User: The surface this antibody Fv covers is a helix and its adjoining loop on a probable branched-chain-amino-acid aminotransferase from a Rhodospirillaceae bacterium.

Target: MSTARYSMLSQVDDWSSGAAWVDGKFVPAGLAAVSVFDWGFTRSDVTYDVVHVWRGQFFRLADHISRFRRSVAGLRMELRLSDIELSEILHGCVRRSGLRDAYVAMILTRGEPNPKWPKRLPSAFKGSNKLVC

Starting Fv: VH: DVQLQESGPSLVKPSQTLSLTCSVTGDSDSPLLSSWIRKFPGNRLEYMGYVFYDGSTYYNPSLKSRISITRDTSKNQYYLDLNSVTTEDTATYYCANVSFKYWGQGTLVTVSA VL: DIVLTQSPATLSVTPGNSVSLSCRASQSIDFYLHWYQQKSHESPRLLIKYADTLMSGIPSRFRGRGRGTRFRLSINSVETEDFGMYFCQQAESTNLTFGGGTKLEIK

Backbone model:
Amino acid sequence: MSTARYSMLSQVDDWSSGAAWVDGKFVPAGLAAVSVFDWGFTRSDVTYDVVHVWRGQFFRLADHISRFRRSVAGLRMELRLSDIELSEILHGCVRRSGLRDAYVAMILTRGEPNPKWPKRLPSAFKGSNKLVC
Amino acid sequence: DVQLQESGPSLVKPSQTLSLTCSVTGDSDSPLLSSWIRKFPGNRLEYMGYVFYDGSTYYNPSLKSRISITRDTSKNQYYLDLNSVTTEDTATYYCANVSFKYWGQGTLVTVSA
Amino acid sequence: DIVLTQSPATLSVTPGNSVSLSCRASQSIDFYLHWYQQKSHESPRLLIKYADTLMSGIPSRFRGRGRGTRFRLSINSVETEDFGMYFCQQAESTNLTFGGGTKLEIK
Repeated sequence: MSTARYSMLSQVDDWSSGAAWVDGKFVPAGLAAVSVFDWGFTRSDVTYDVVHVWRGQFFRLADHISRFRRSVAGLRMELRLSDIELSEILHGCVRRSGLRDAYVAMILTRGEPNPKWPKRLPSAFKGSNKLVC
Repeated sequence: DVQLQESGPSLVKPSQTLSLTCSVTGDSDSPLLSSWIRKFPGNRLEYMGYVFYDGSTYYNPSLKSRISITRDTSKNQYYLDLNSVTTEDTATYYCANVSFKYWGQGTLVTVSA
Repeated sequence: DIVLTQSPATLSVTPGNSVSLSCRASQSIDFYLHWYQQKSHESPRLLIKYADTLMSGIPSRFRGRGRGTRFRLSINSVETEDFGMYFCQQAESTNLTFGGGTKLEIK
């Protein structure tokens, strides 16, 4: 029946529509999520850069990473990865997806506030910035 | 877990090419890029370079005219060629992934006539 | 090239005491500094990434701090297994460079 086919499809990881890297882990794109309490969602405190993949190759990846870092610095966030490590993550997303023609986004949000965040400083963020790819 | 292992000759004559292989085995969260590092007598470490996914390379400028790093994705192996060696190239050679979390055991290469 | 100067070259300590190792960069490297331990006949072991992030499996007695040009590695209550060489390494530029090392030895 139709319901049984939905259940079977929902139980199989589907990497074919894309892959993401969230919270230090690769996940199928359909399972990628950020908390609704992330300031990237609640305050639009987020930046990103998108790079084209054509025939399995990134187009101008170094230039896109450089632009992404300038945007991150402009928002006074910290990306605690080297360019090479970031490149490994991006290639990991492409490899797991099996896609040869794609767009891959590098996204950095302010993240969720630390639970011990001082109440009298509501605009001040204390927590870790969150990379989503 | 991921394991890296260097292999190749332990003795090379001056003016020849030093050729080493880094074999990568085990599961990883992402495709590893392996790089080469060497340690000279006297404990000085030198980063040598890597090869990127598209075949492009980064080489330490001090080695640029003599170094070649390549990979075989089907064998999950990385190769170091260092041309025109001298006794000053005597060192322990390591491969490591570019995040430096995983290192090979190292292989001592002596350059001697 | 970004030059990393480690001091002291040798540090003698009695087990149980605490030590601090210095790494100074010739120009700002922000937080892009890593610390390694290397014991005789072993490969380098990554202890700390990005100045202060302790790697999984590394004892909490190791602590890194610093930003810009001055960095320190602290070992609280040194244990006998901690003796060996310690290297800092910058990852701010693609031309990665290492410090000259500090030897931690028993007093």

How do they meet?

Advisor: The light chain lies over the target loop from E78 to S82, while the heavy chain follows the helix from I84 to R96. Numbering is sequential along each chain, not by an antibody scheme. All structures and binding effects here are computed, and none is measured.

User: With the starting design as the incumbent, the best so far, what does light F31K do in CDR-L1?

Advisor: It is predicted to destabilize the complex greatly. Light F31 rests against target E78, L79 and R80, and the lysine cannot be placed reliably. A flexible, charged chain is probably a poor substitute for that broad ring.

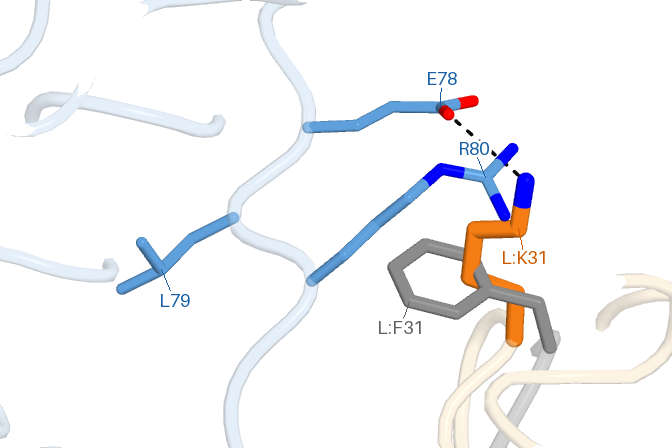
Light F31K beside target E78, L79 and R80, with the old side chain gray, the new one orange and target residues blue. Dashes in these pictures mark polar contacts in a single prediction; only those that persist from model to model count as bonds in the text.

User: And heavy Y50M in CDR-H2?

Advisor: Predicted binding is essentially unchanged, so the incumbent stays. Methionine meets target I84 as tyrosine does, suggesting that either can cover this hydrophobic side chain. New contacts from heavy Y53 to target R95 and light L96 to target I84 bring no evident benefit.

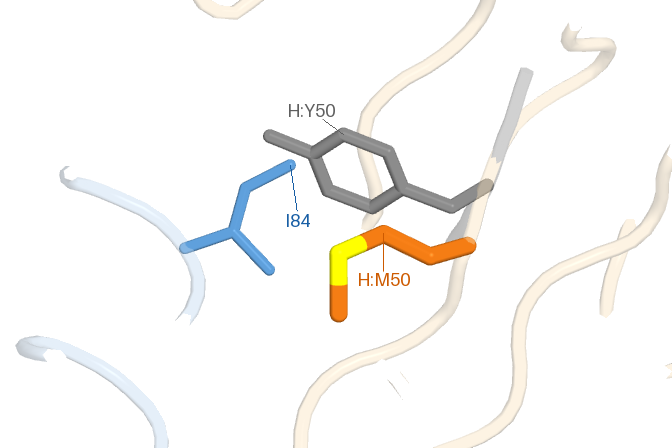
Heavy Y50M beside target I84.

User: What about light T53V in CDR-L2?

Advisor: The mutation is computed to be unfavorable. Light T53 only grazes target R80, and the variant's pose is uncertain. Replacing a hydroxyl with a methyl may suit this polar neighborhood poorly, but the contacts do not establish a cause.

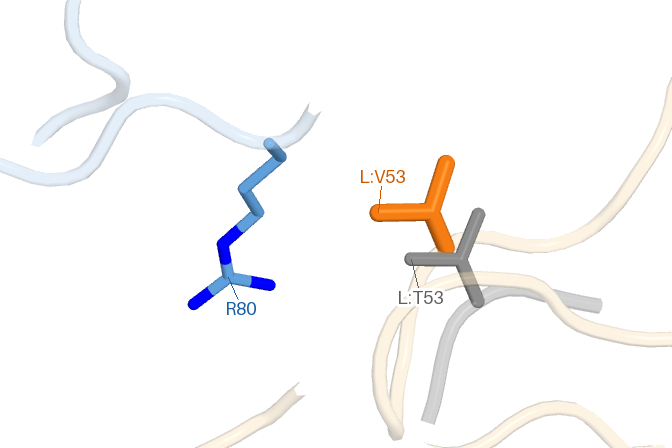
Light T53V beside target R80.

User: How does heavy L33R in CDR-H1 fare?

Advisor: This variant is predicted to bind more weakly. Heavy L33 lies against target E88 and hydrogen-bonds to it through the backbone. Arginine might seem a natural partner for glutamate, but no dependable pose emerges, and it may be too long for the space.

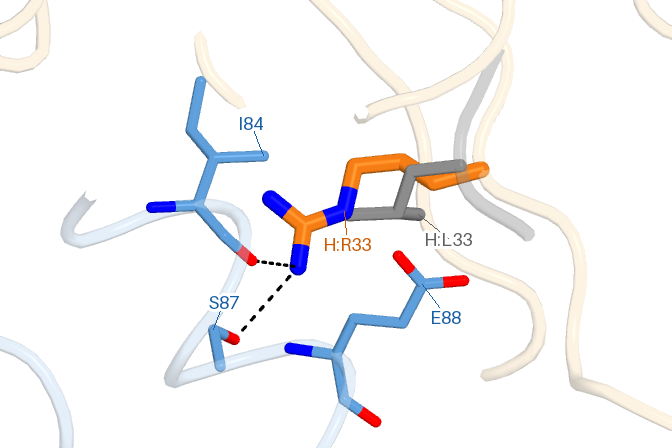
Heavy L33R with target I84, S87 and E88.

User: What happens with heavy D29L/F52S, across CDR-H1 and CDR-H2?

Advisor: The pair is computed to be about neutral and is not kept. Heavy position 29 trades a backbone hydrogen bond to target R96 for packing against it. Heavy F52 covers target S87 and H91, whereas serine just brushes H91, and heavy Y53 gains contact with target R95. The two effects could be small or could cancel.

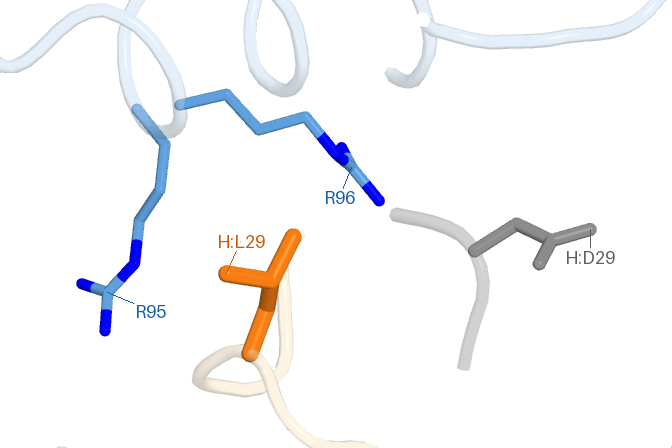
Heavy D29L near target R95 and R96, with the old binder laid onto the new pose.

User: And heavy S28T in CDR-H1?

Advisor: Predicted binding stays about level, leaving the incumbent in place. Serine makes only a glancing contact with target R95, and threonine has no consistent partner, so this side chain seems peripheral. Heavy V98 also loses contact with target E88, at no apparent cost.

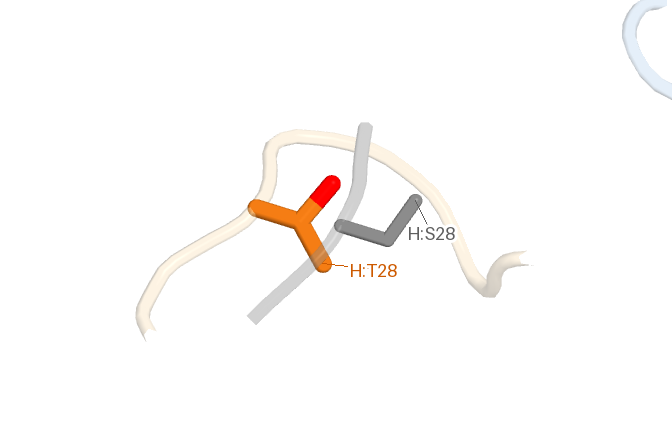
Heavy S28T, with no target residue close enough to draw.

User: What does light Y50W do in CDR-L2?

Advisor: It makes little difference to computed stability and is not adopted. Tyrosine lies along target R80 and L81, hydrogen-bonding to R80, E85 and the S82 backbone. Tryptophan covers R80 through S82 and bonds to the R80 backbone instead. Its wider ring may make up for the lost polar contacts.

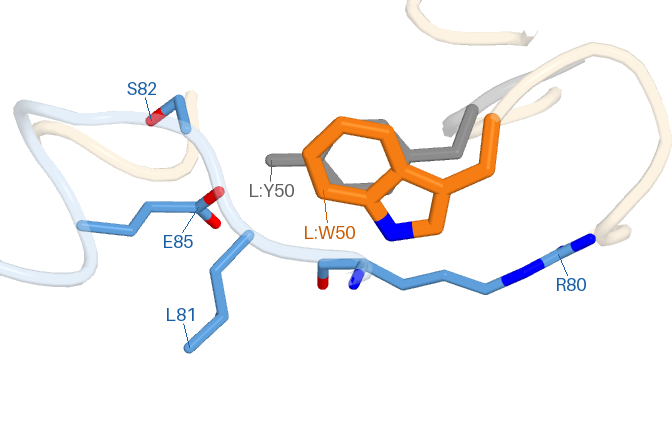
Light Y50W with target R80, L81, S82 and E85.

User: How about heavy F52A alone?

Advisor: It is predicted to stabilize the complex, and this variant becomes the incumbent. Alanine gives up target S87 but still meets H91. Nearby, heavy Y53 reaches target R95, and heavy D54 gains hydrogen bonds to target Q57 and H91. Removing the ring plausibly lets CDR-H2 settle closer. Serine is small too, but its polarity or the accompanying mutation may offset that advantage.

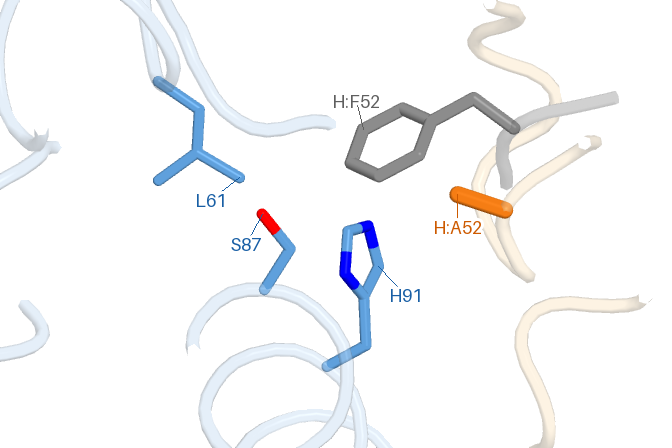
Heavy F52A with target L61, S87 and H91.

User: On that background, what does heavy L32N do in CDR-H1?

Advisor: The variant is predicted to bind more tightly and takes over as incumbent. Leucine hardly reaches target E88, whereas asparagine nestles against E88, H91 and G92 and hydrogen-bonds to R95. Heavy S30 also gains hydrogen bonds to that arginine. A compact amide appears to suit this polar helix face, although heavy D54 and light L96 lose some packing.

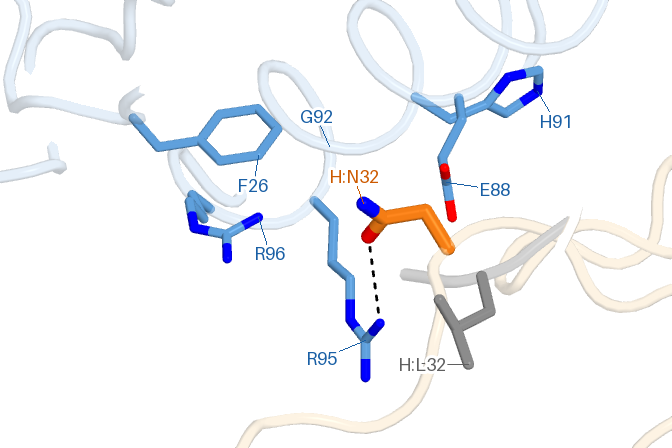
Heavy L32N with target F26, E88, H91, G92, R95 and R96.

User: And heavy N32L/A52Q?

Advisor: Together they are predicted to destabilize the complex. Restoring leucine removes the asparagine's packing, along with the hydrogen bonds from heavy N32 and S30 to target R95. Glutamine loses alanine's contact with target H91 and only skims S87. The preceding variant suggests that the reversion is costly, but glutamine's share is unresolved.

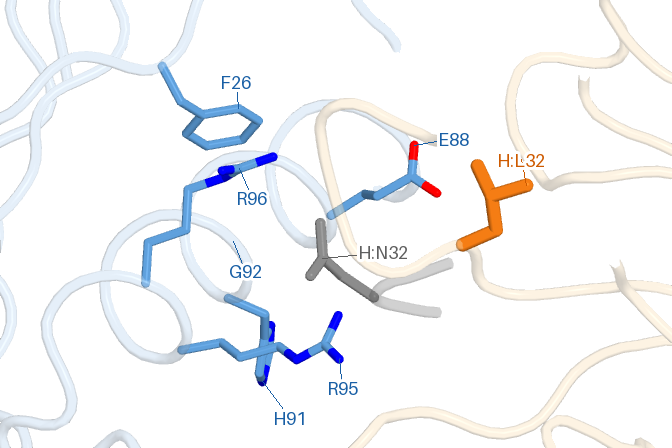
Heavy N32L with target F26, E88, H91, G92, R95 and R96.

User: What about heavy P31Y in the same CDR-H1 loop?

Advisor: This mutation is computed to be favorable and is carried forward. Proline has only marginal contact with target E88 and R95, while the tyrosine's backbone hydrogen-bonds to R95. That arginine loses its bonds to heavy S30 but gains one to the heavy S28 backbone, and heavy D29 shifts its salt bridge from target R96 to R95. The benefit may come more from lifting proline's backbone constraint than from adding an aromatic ring.

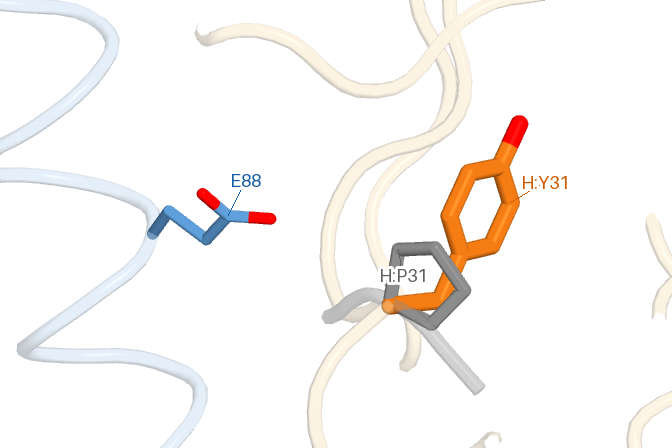
Heavy P31Y beside target E88.

User: How does heavy N32K compare?

Advisor: It is predicted to bind far more weakly than the incumbent. Asparagine hydrogen-bonds to target R95 and, through its backbone, to E88, while lysine scarcely meets E88. The heavy S28 and Y31 backbone bonds to target R95 also disappear. A long, positive side chain near that arginine probably unsettles the loop.

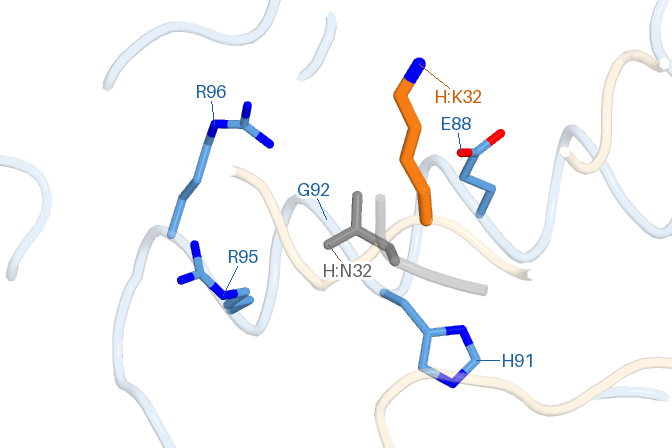
Heavy N32K with target E88, H91, G92, R95 and R96.

User: What does heavy V98G do in CDR-H3?

Advisor: Tighter binding is predicted, making this the new incumbent. Valine sits against target I84 and E88, while glycine offers E88 a backbone hydrogen bond. Heavy L33 and Y47 now cover target I84, and heavy D54 bonds to the target F58 backbone. Losing the side chain seems to let the main chain approach the carboxylate while neighbors supply the hydrophobic contact.

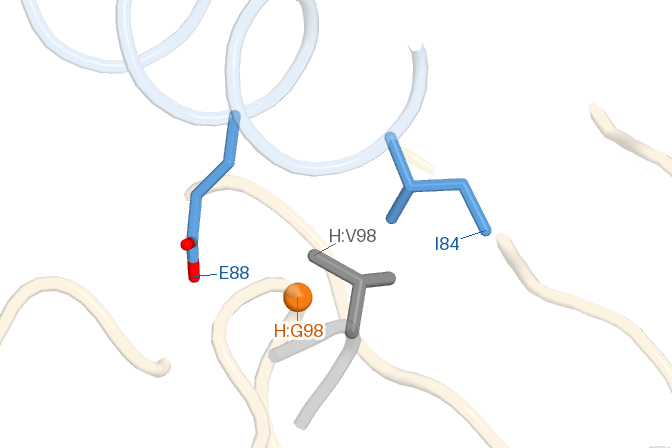
Heavy V98G with target I84 and E88.

User: And heavy D29L/light T94N, in CDR-H1 and CDR-L3?

Advisor: The combination is predicted to stabilize the complex, and both mutations are kept. Heavy L29 replaces the salt bridge to target R95 with packing along R95 and R96, plus a backbone hydrogen bond to R96. Arginine's aliphatic stem can accommodate a nonpolar partner. Light T94 rests on target I84, whereas asparagine only brushes D83 and I84. Neither mutation appears alone, so neither can take the credit.

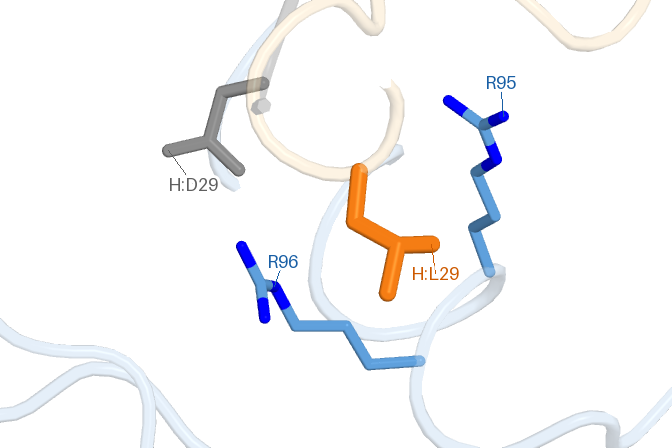
Heavy D29L near target R95 and R96, with the old binder superimposed on the new pose.

User: What about heavy S99V/light D52Y, in CDR-H3 and CDR-L2?

Advisor: That pair is computed to be unfavorable. Heavy S99 contacts target E85 and makes a backbone hydrogen bond to E88, while valine simply leans on I84 and E88. Light Y52 swaps aspartate's salt bridge with target R80 for packing and a hydrogen bond. Heavy L29 also loses its packing against target R95 and R96. Either mutation could be responsible.

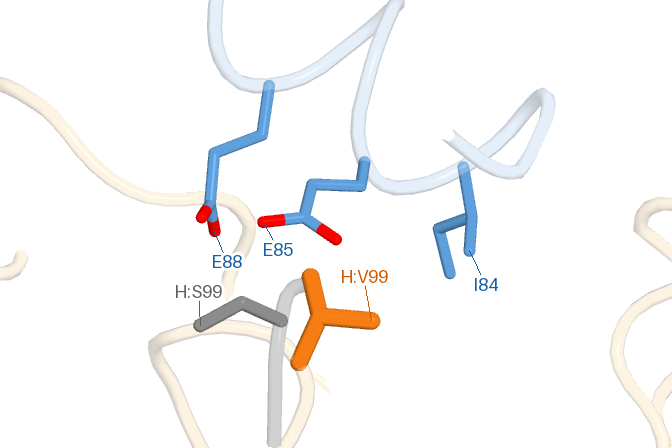
Heavy S99V with target I84, E85 and E88.

User: Which design comes out best overall?

Advisor: The one carrying heavy D29L/P31Y/L32N/F52A/V98G and light T94N. It is predicted to bind far more tightly than the start, and its interface is modelled with confidence.

Final Fv: VH: DVQLQESGPSLVKPSQTLSLTCSVTGDSLSYNLSSWIRKFPGNRLEYMGYVAYDGSTYYNPSLKSRISITRDTSKNQYYLDLNSVTTEDTATYYCANGSFKYWGQGTLVTVSA VL: DIVLTQSPATLSVTPGNSVSLSCRASQSIDFYLHWYQQKSHESPRLLIKYADTLMSGIPSRFRGRGRGTRFRLSINSVETEDFGMYFCQQAESNNLTFGGGTKLEIK

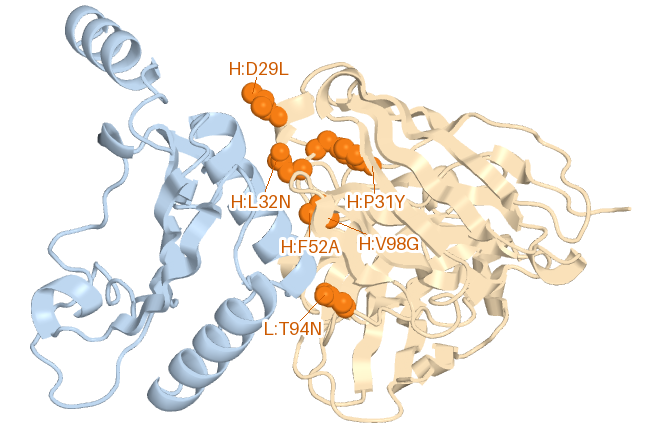
The final complex, with the target pale blue, the binder pale orange and side chains that differ from the start as orange spheres.

User: So what does this target want from a binder?

Advisor: At the target loop, the predictions favor aromatic side chains at light 31, 32 and 50, with tyrosine and tryptophan comparable at 50. Complementary charges surround them: light R67, D52 and K49 pair with target E78, R80 and E85, respectively.

Along the helix, they favor compact residues and an accessible backbone. That means asparagine at heavy 32, alanine at heavy 52, glycine at heavy 98, and tyrosine over proline at heavy 31. Target E88 and R95 collect hydrogen bonds, many from the binder's main chain, while heavy L33, Y47 and Y50 and light L96 cover target I84.

They disfavor long, positive side chains at light 31 and heavy 32 and 33, even with a target glutamate nearby. They also weigh against valine at light 53 and against combining valine at heavy 99 with tyrosine at light 52.